Side-chain replacements in a minibinder against UPF0250 protein DCR65_05645

The target is UPF0250 protein DCR65_05645 from Gammaproteobacteria.

Target sequence: MRRRHRPVAELPRIEFPCADYPIKVIGHNVEDFRVRVLTIVRVHAPEVTEMSVSVRDSRQGAFSSVRISIVATGEEQLRALHAALLAEPAVKLVL

Starting minibinder: MNFLELRSFYMRNEKSFIEEKIEKILEEEGRRRGTSPRREREIFEDLMEDFEEFFIEFFRRRQ

In silico complex, binder last:
Amino acid sequence: MRRRHRPVAELPRIEFPCADYPIKVIGHNVEDFRVRVLTIVRVHAPEVTEMSVSVRDSRQGAFSSVRISIVATGEEQLRALHAALLAEPAVKLVL
Amino acid sequence: MNFLELRSFYMRNEKSFIEEKIEKILEEEGRRRGTSPRREREIFEDLMEDFEEFFIEFFRRRQ
Repeated sequence: MRRRHRPVAELPRIEFPCADYPIKVIGHNVEDFRVRVLTIVRVHAPEVTEMSVSVRDSRQGAFSSVRISIVATGEEQLRALHAALLAEPAVKLVL
Repeated sequence: MNFLELRSFYMRNEKSFIEEKIEKILEEEGRRRGTSPRREREIFEDLMEDFEEFFIEFFRRRQ
């Protein structure tokens, strides 16, 4: 059995506050998915606007991918946002 | 696994964790909809491309 060696890349550091911090949310392609995601994001990052939101559907429309830029103020904010998004039944993955 | 750890794994070019999550999601959806292996692979490729574009944009903005 052959092993592959993987290189280790350097990680960028995130400084807070971070303007235009992008997040990605993947979930079921339900009609109001974008609205559900944006509603949750606004609780944690009220500066977010509809203009920062972009949506992409997978082929055959099985999944929807929402990209939103926020002002990230710290790790606690991001942790709370991540948990709130994953609590939404339609949401499957948050980056 | 928290949000920052997931980003760290991807930034280190360790895609296997993201791939496993996507494969699990597609496996569950395929069971519900009866999706063919070919359709599942196409959806997988779309989602992986989307993630790659997302992280390329993230790196560009941090330079």

All structures and binding outcomes here are computed predictions, and none has been checked by experiment.

The first mutant carries R62F, near the end of the binder's second helix, and is predicted to bind more tightly than the starting design. The arginine only grazes the target, whereas the phenylalanine packs against target I14, C18, Y21 and P22. These side chains form a largely nonpolar patch, which probably suits an aromatic ring better than a charged group. The mutant becomes the working design.

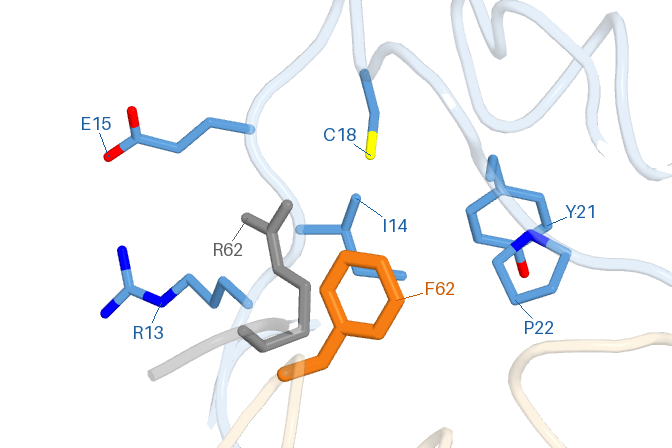
R62F beside target I14, C18, Y21 and P22, with the old side chain in gray, the new one in orange and target residues in blue. In every panel, a dashed line is a polar contact in that particular model; some don't hold up in repeat predictions, and the text doesn't count them.

The next mutant combines L26E in the first helix with E42D and L47M in the second, and the predicted effect is negative. Both leucines had rested on target F63. The new glutamate finds no steady partner, and the methionine lies against target S58 and S65 instead. D42 loses the backbone hydrogen bond that E42 made to target R59. Reduced nonpolar cover on F63 is a plausible cause, although the three effects cannot be separated. The working design is unchanged.

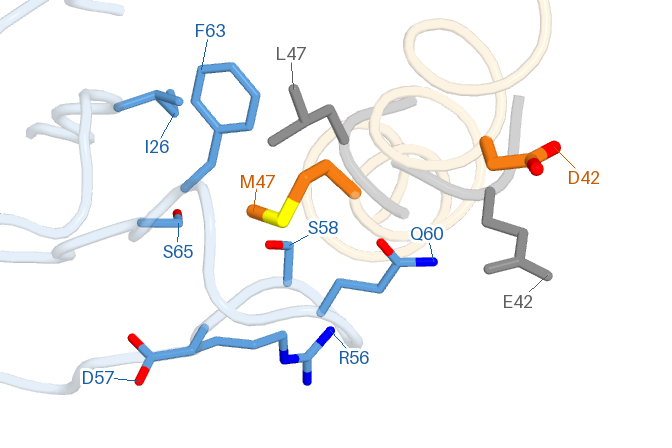
L47M and E42D, with target residues including S58, F63 and S65.

Making L4R, I43V and F54I together is predicted to be strongly deleterious. In the working design, binder L4 touches target E75, I43 lies on target A62 and F63, and F54 spans target P22, I23, K24 and L95. The mutant has no reliable bound arrangement, so its contacts cannot be read. Removing the broad ring of F54 may be costly, but either other replacement could contribute. None is kept.

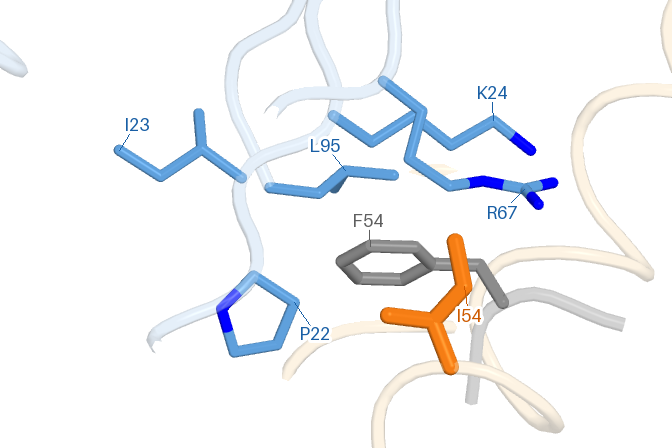
F54I, with target P22, I23, K24, R67 and L95.

With F9W and I25M in the first helix and F55Y in the second, the binder is predicted to bind more tightly. Position 9 has no steady target contact before or after. M25 keeps the isoleucine's packing on target F63 and K92 but not on L93, and Y55 gives up the phenylalanine's contact with target L95. Binder I43 gains a contact with target Q60, yet the contacts offer no clear explanation for the improvement. All three replacements enter the working design.

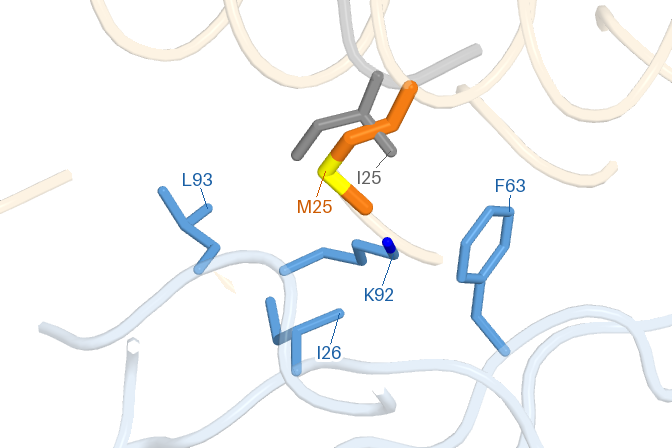
I25M, with target I26, F63, K92 and L93.

The combination F3M, R7E and R61K has a negative predicted effect. Near the start of the first helix, F3 had packed on target E75, L78, R79 and H82, while R7 formed a salt bridge with E75. Neither new residue holds a steady contact, and a glutamate would be expected to repel E75. K61 still touches target D20 but lacks the arginine's hydrogen bonds to the backbone of A19 and D20. The binder shifts on the target, and the mutant is set aside.

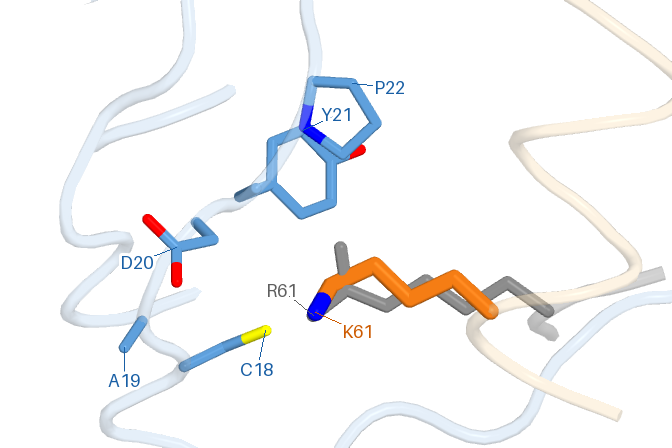
R61K, with target C18, A19, D20, Y21 and P22.

A mutant bearing E29H, F58L and F62W is predicted to bind more weakly. H29, in the first helix, keeps the contact with target F63 and adds A62. At the end of the second helix, L58 and W62 both lose target Y21, and W62 also loses I14 and a backbone hydrogen bond to R13. The binder moves as well. The paired phenylalanines seem to fit this patch better than the smaller leucine and bulkier tryptophan, and the working design retains them.

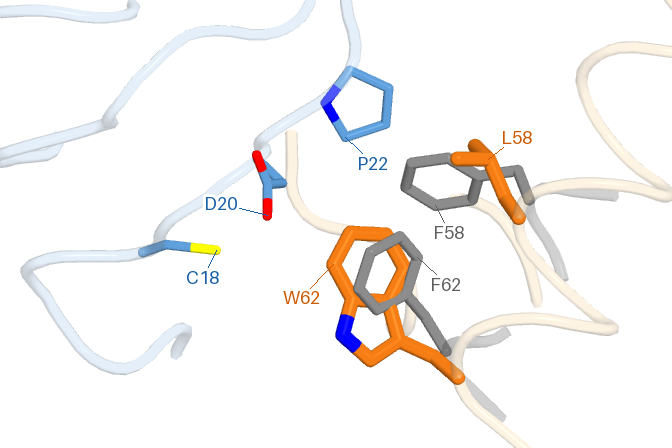
F62W and F58L near target C18, D20 and P22, with the old binder superimposed on the new pose.

Three replacements in the second helix, R39Y, I43T and F54R, are predicted to be highly deleterious. Y39 gains a hydrogen bond to the backbone of target Q60, but T43 abandons the isoleucine's packing on target R59, Q60 and F63. R54 leaves the site formed by target P22, I23, K24 and L95 and lies near the like charge of target R67. The binder shifts, and its D50 loses a hydrogen bond to target S65. Lost nonpolar packing and charge repulsion probably outweigh the new bond, and the mutant is dropped.

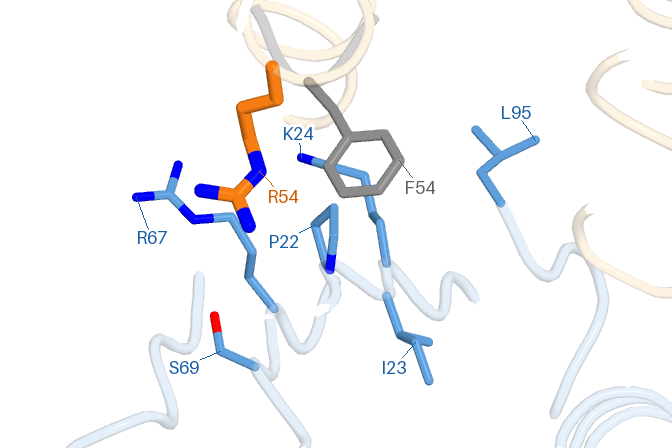
F54R, with target P22, I23, K24, R67 and L95.

For L47M, D50Y and F54V, all in the middle of the second helix, the predicted effect is strongly negative. Binder D50 ordinarily forms salt bridges with target K24 and R56 and a hydrogen bond with S65, flanked by L47 on target F63 and F54 in its packing site. Tyrosine cannot supply the charge, and valine offers much less surface than phenylalanine. No dependable model of the complex emerges, so these explanations remain inferences. The working design stands.

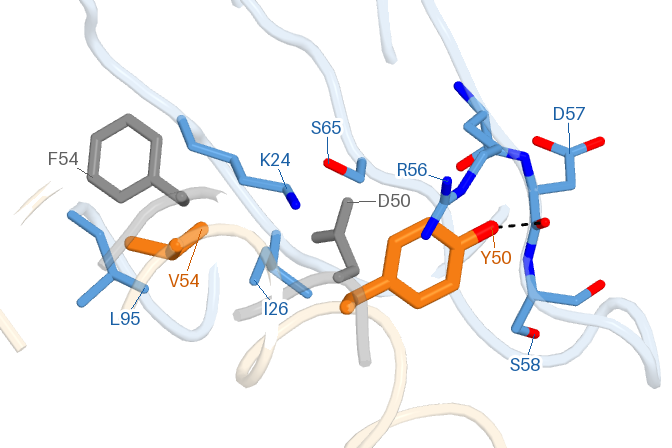
D50Y and F54V, with target residues including K24, R56, S65 and L95.

On its own, I43V is predicted to be deleterious. The valine, early in the second helix, still touches target F63, but exchanges the isoleucine's contacts with target R59 and Q60 for A62 as the binder shifts. The side chains differ by a single methylene group, which suggests that the extra reach of isoleucine helps seat the helix against this target loop. I43 stays.

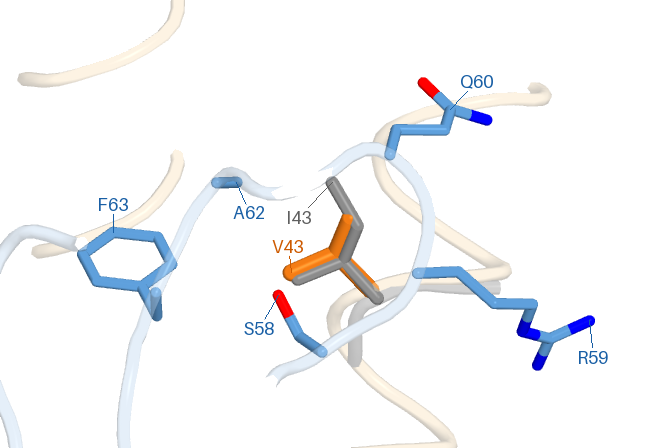
I43V, with target S58, R59, Q60, A62 and F63.

The mutant with M1S, E42W and E57W is predicted to bind much more weakly. S1 loses the terminal methionine's contact with target L95. In the second helix, W42 packs on target R56, D57, S58, F63 and S65, and W57 reaches target C18, D20, Y21 and P22. However, the binder is displaced, and both the backbone hydrogen bond from position 42 to target R59 and the salt bridge from binder E45 to R59 disappear. The large rings appear to add contact at the expense of the existing fit, and the mutant is not kept.

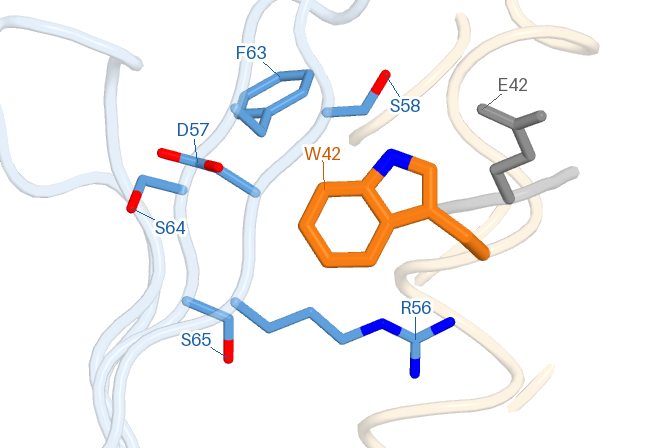
E42W near target R56, D57, S58, F63 and S65, with the old binder superimposed on the new pose.

Combining F3M, L6A and D50S also has a large negative predicted effect. M3 again loses the packing around target L78, and the short A6 no longer touches target L95. S50 can hydrogen-bond to target K24, but an uncharged serine cannot maintain the salt bridges to K24 and R56. The binder shifts, and its L47 comes away from target F63. This is consistent with a need for negative charge at position 50, without proving it. The working design remains as it was.

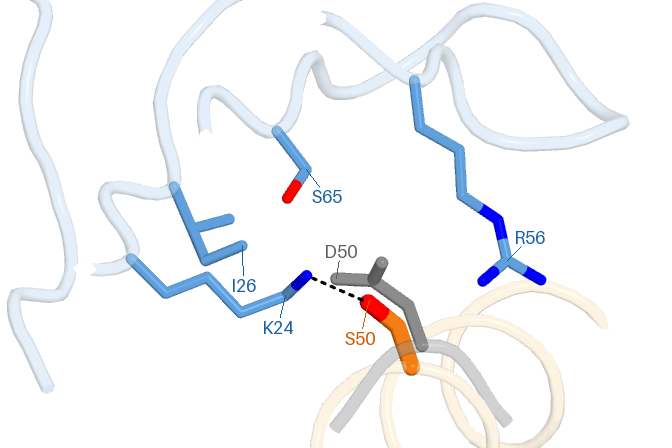
D50S, with target K24, I26, R56 and S65.

Together, L6F, R32M and E53Q are predicted to be strongly deleterious. In the first helix, F6 loses the leucine's contact with target L95, and M32 loses a glancing contact with target H28. In the second, Q53 resembles glutamate in shape but lacks the charge for its salt bridge to target R56. These modest losses do not readily account for so large an effect. The replacements are discarded.

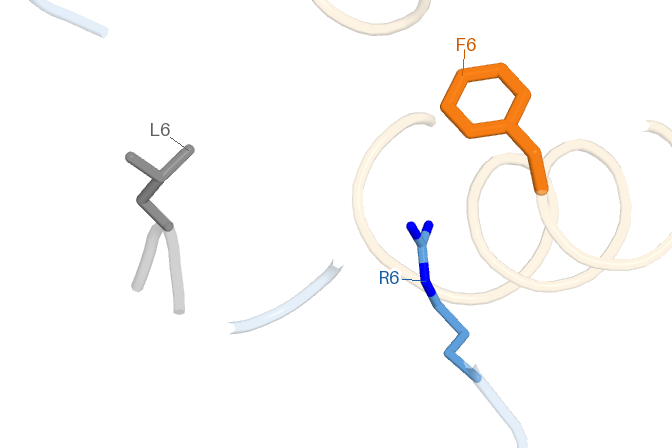
L6F near target R6, with the old binder superimposed on the new pose.

Introducing M1K, M25D and E42W gives a binder that is predicted to bind far more weakly. K1 no longer packs on target L95. D25 leaves target F63 and only brushes K92, as might be expected of a short, charged residue at a site that held methionine. W42 touches target R59 without the backbone hydrogen bond, and the binder again shifts and loses the salt bridge from its E45 to R59. The working design is retained.

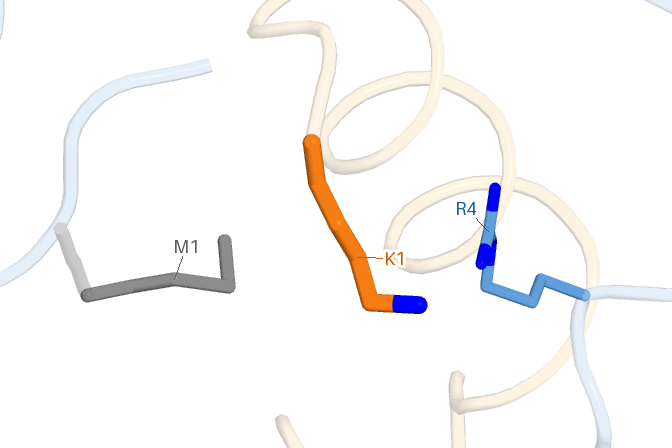
M1K near target R4, with the old binder superimposed on the new pose.

The set E20R, L26V and F51V is predicted to be beneficial. In the first helix, R20 lies near the like charge of target R2, and V26 has less contact with target F63 than leucine did. In the second, V51 preserves the packing on target L95. None of this obviously helps, but the binder settles into a new position, where its R33 hydrogen-bonds to the backbone of target Q60 and both R33 and I43 pack on target A62. The smaller side chains may permit this adjustment. The mutant becomes the working design.

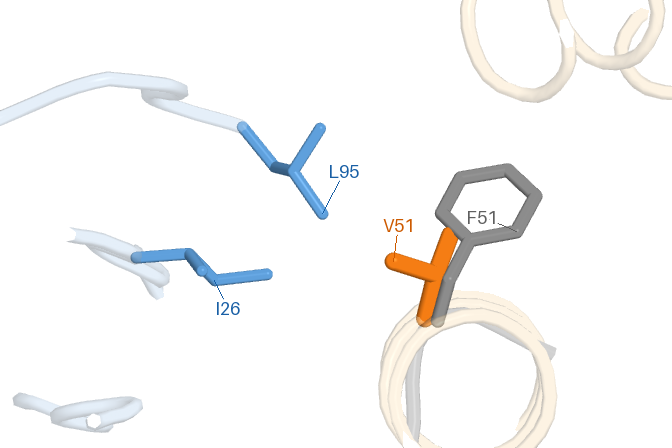
F51V, with target I26 and L95.

The predicted effect of E23R, T35R and F58A is negative. Position 23 has no steady target contact with either residue, and R35, in the loop between the helices, only skims target A62. F58 had covered target L11, Y21 and P22, whereas alanine scarcely reaches P22. Binder R33 also loses its hold on target Q60 and A62. As with F58L, removal of the ring is a likely contributor, and the mutant is not carried forward.

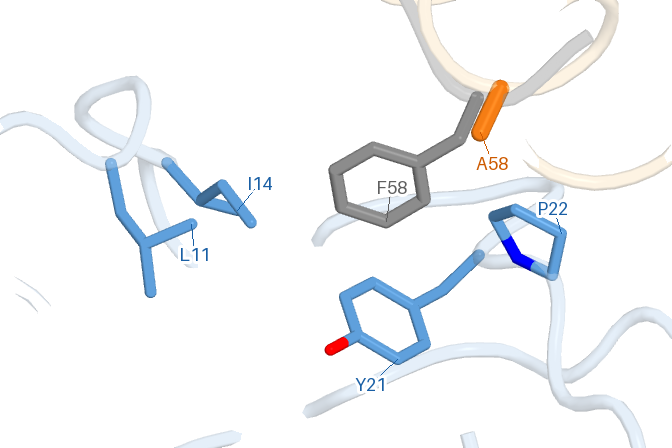
F58A, with target L11, I14, Y21 and P22.

A mutant carrying E14G, E29D and R61W is predicted to bind more weakly. G14 loses the glutamate's hydrogen bond to target H5 and its packing on P7, and glycine may also loosen the first helix. The shorter D29 still touches target F63 but no longer hydrogen-bonds to H28. W61 rests on target D20 without the arginine's bond to the backbone of A19. Each replacement removes a hydrogen bond, so the cost may be shared. None is adopted.

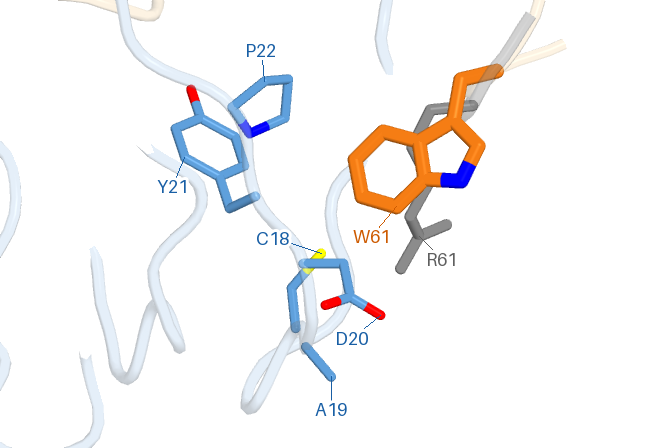
R61W, with target C18, A19, D20, Y21 and P22.

The combination W9R, E53Y and R61V is predicted to be neutral. R9 loses the tryptophan's packing on target E10, Y53 loses the salt bridge to target R56, and V61 loses the hydrogen bond to target A19. The binder shifts, and new contacts from its first residues to target I23, R79 and H82 may compensate. The polar contacts of E53 and R61 therefore seem dispensable in this setting. With no predicted gain, the working design is unchanged.

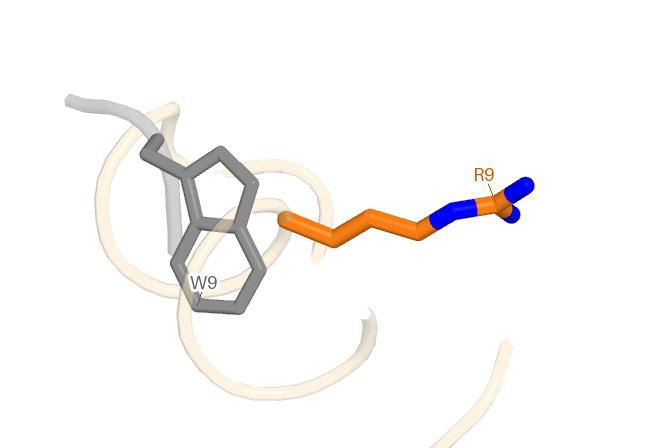
W9R, with the old binder superimposed on the new pose and no target residue near enough to be drawn.

The best design overall is thus the working design, which carries F9W, E20R, I25M, L26V, F51V, F55Y and R62F. It is predicted to bind much more tightly than the starting design, and its interface is modelled with confidence.

Final sequence: MNFLELRSWYMRNEKSFIERKIEKMVEEEGRRRGTSPRREREIFEDLMEDVEEFYIEFFRRFQ

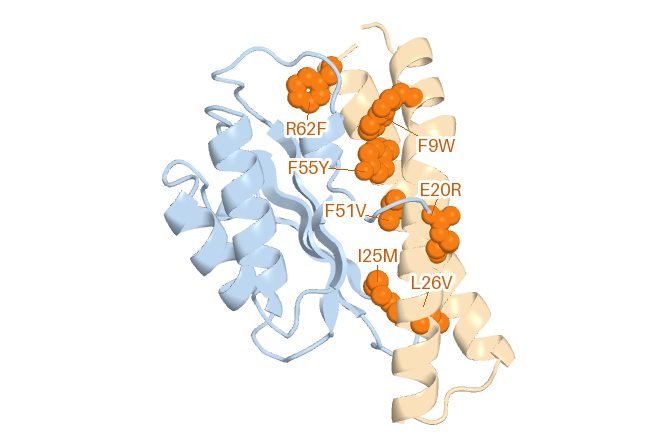
The final complex, with the target in pale blue, the binder in pale orange and side chains that differ from the start as orange spheres.

Against this target, the predictions favor a second helix that alternates nonpolar packing with acidic side chains. Phenylalanines at binder positions 54, 58 and 62 cover the surface around target P22, from I14 and Y21 to K24 and L95. Binder I43, L47 and M25 gather around target F63. Binder D50 pairs with target K24 and R56, while E42, E45 and D46 engage target R59. The clearest evidence is for phenylalanine over arginine at 62 and isoleucine over valine at 43, since only these were tested singly. Valine is accommodated at 26 and 51, and positions 53 and 61 appear more forgiving in the final design.

The predictions argue against removing the rings at 54 and 58, taking the charge from 50, placing acidic residues at 25 or 26 beside target F63, and putting tryptophan at 42 or 62. These cautions all come from combined replacements, so they describe patterns more firmly than they assign individual causes.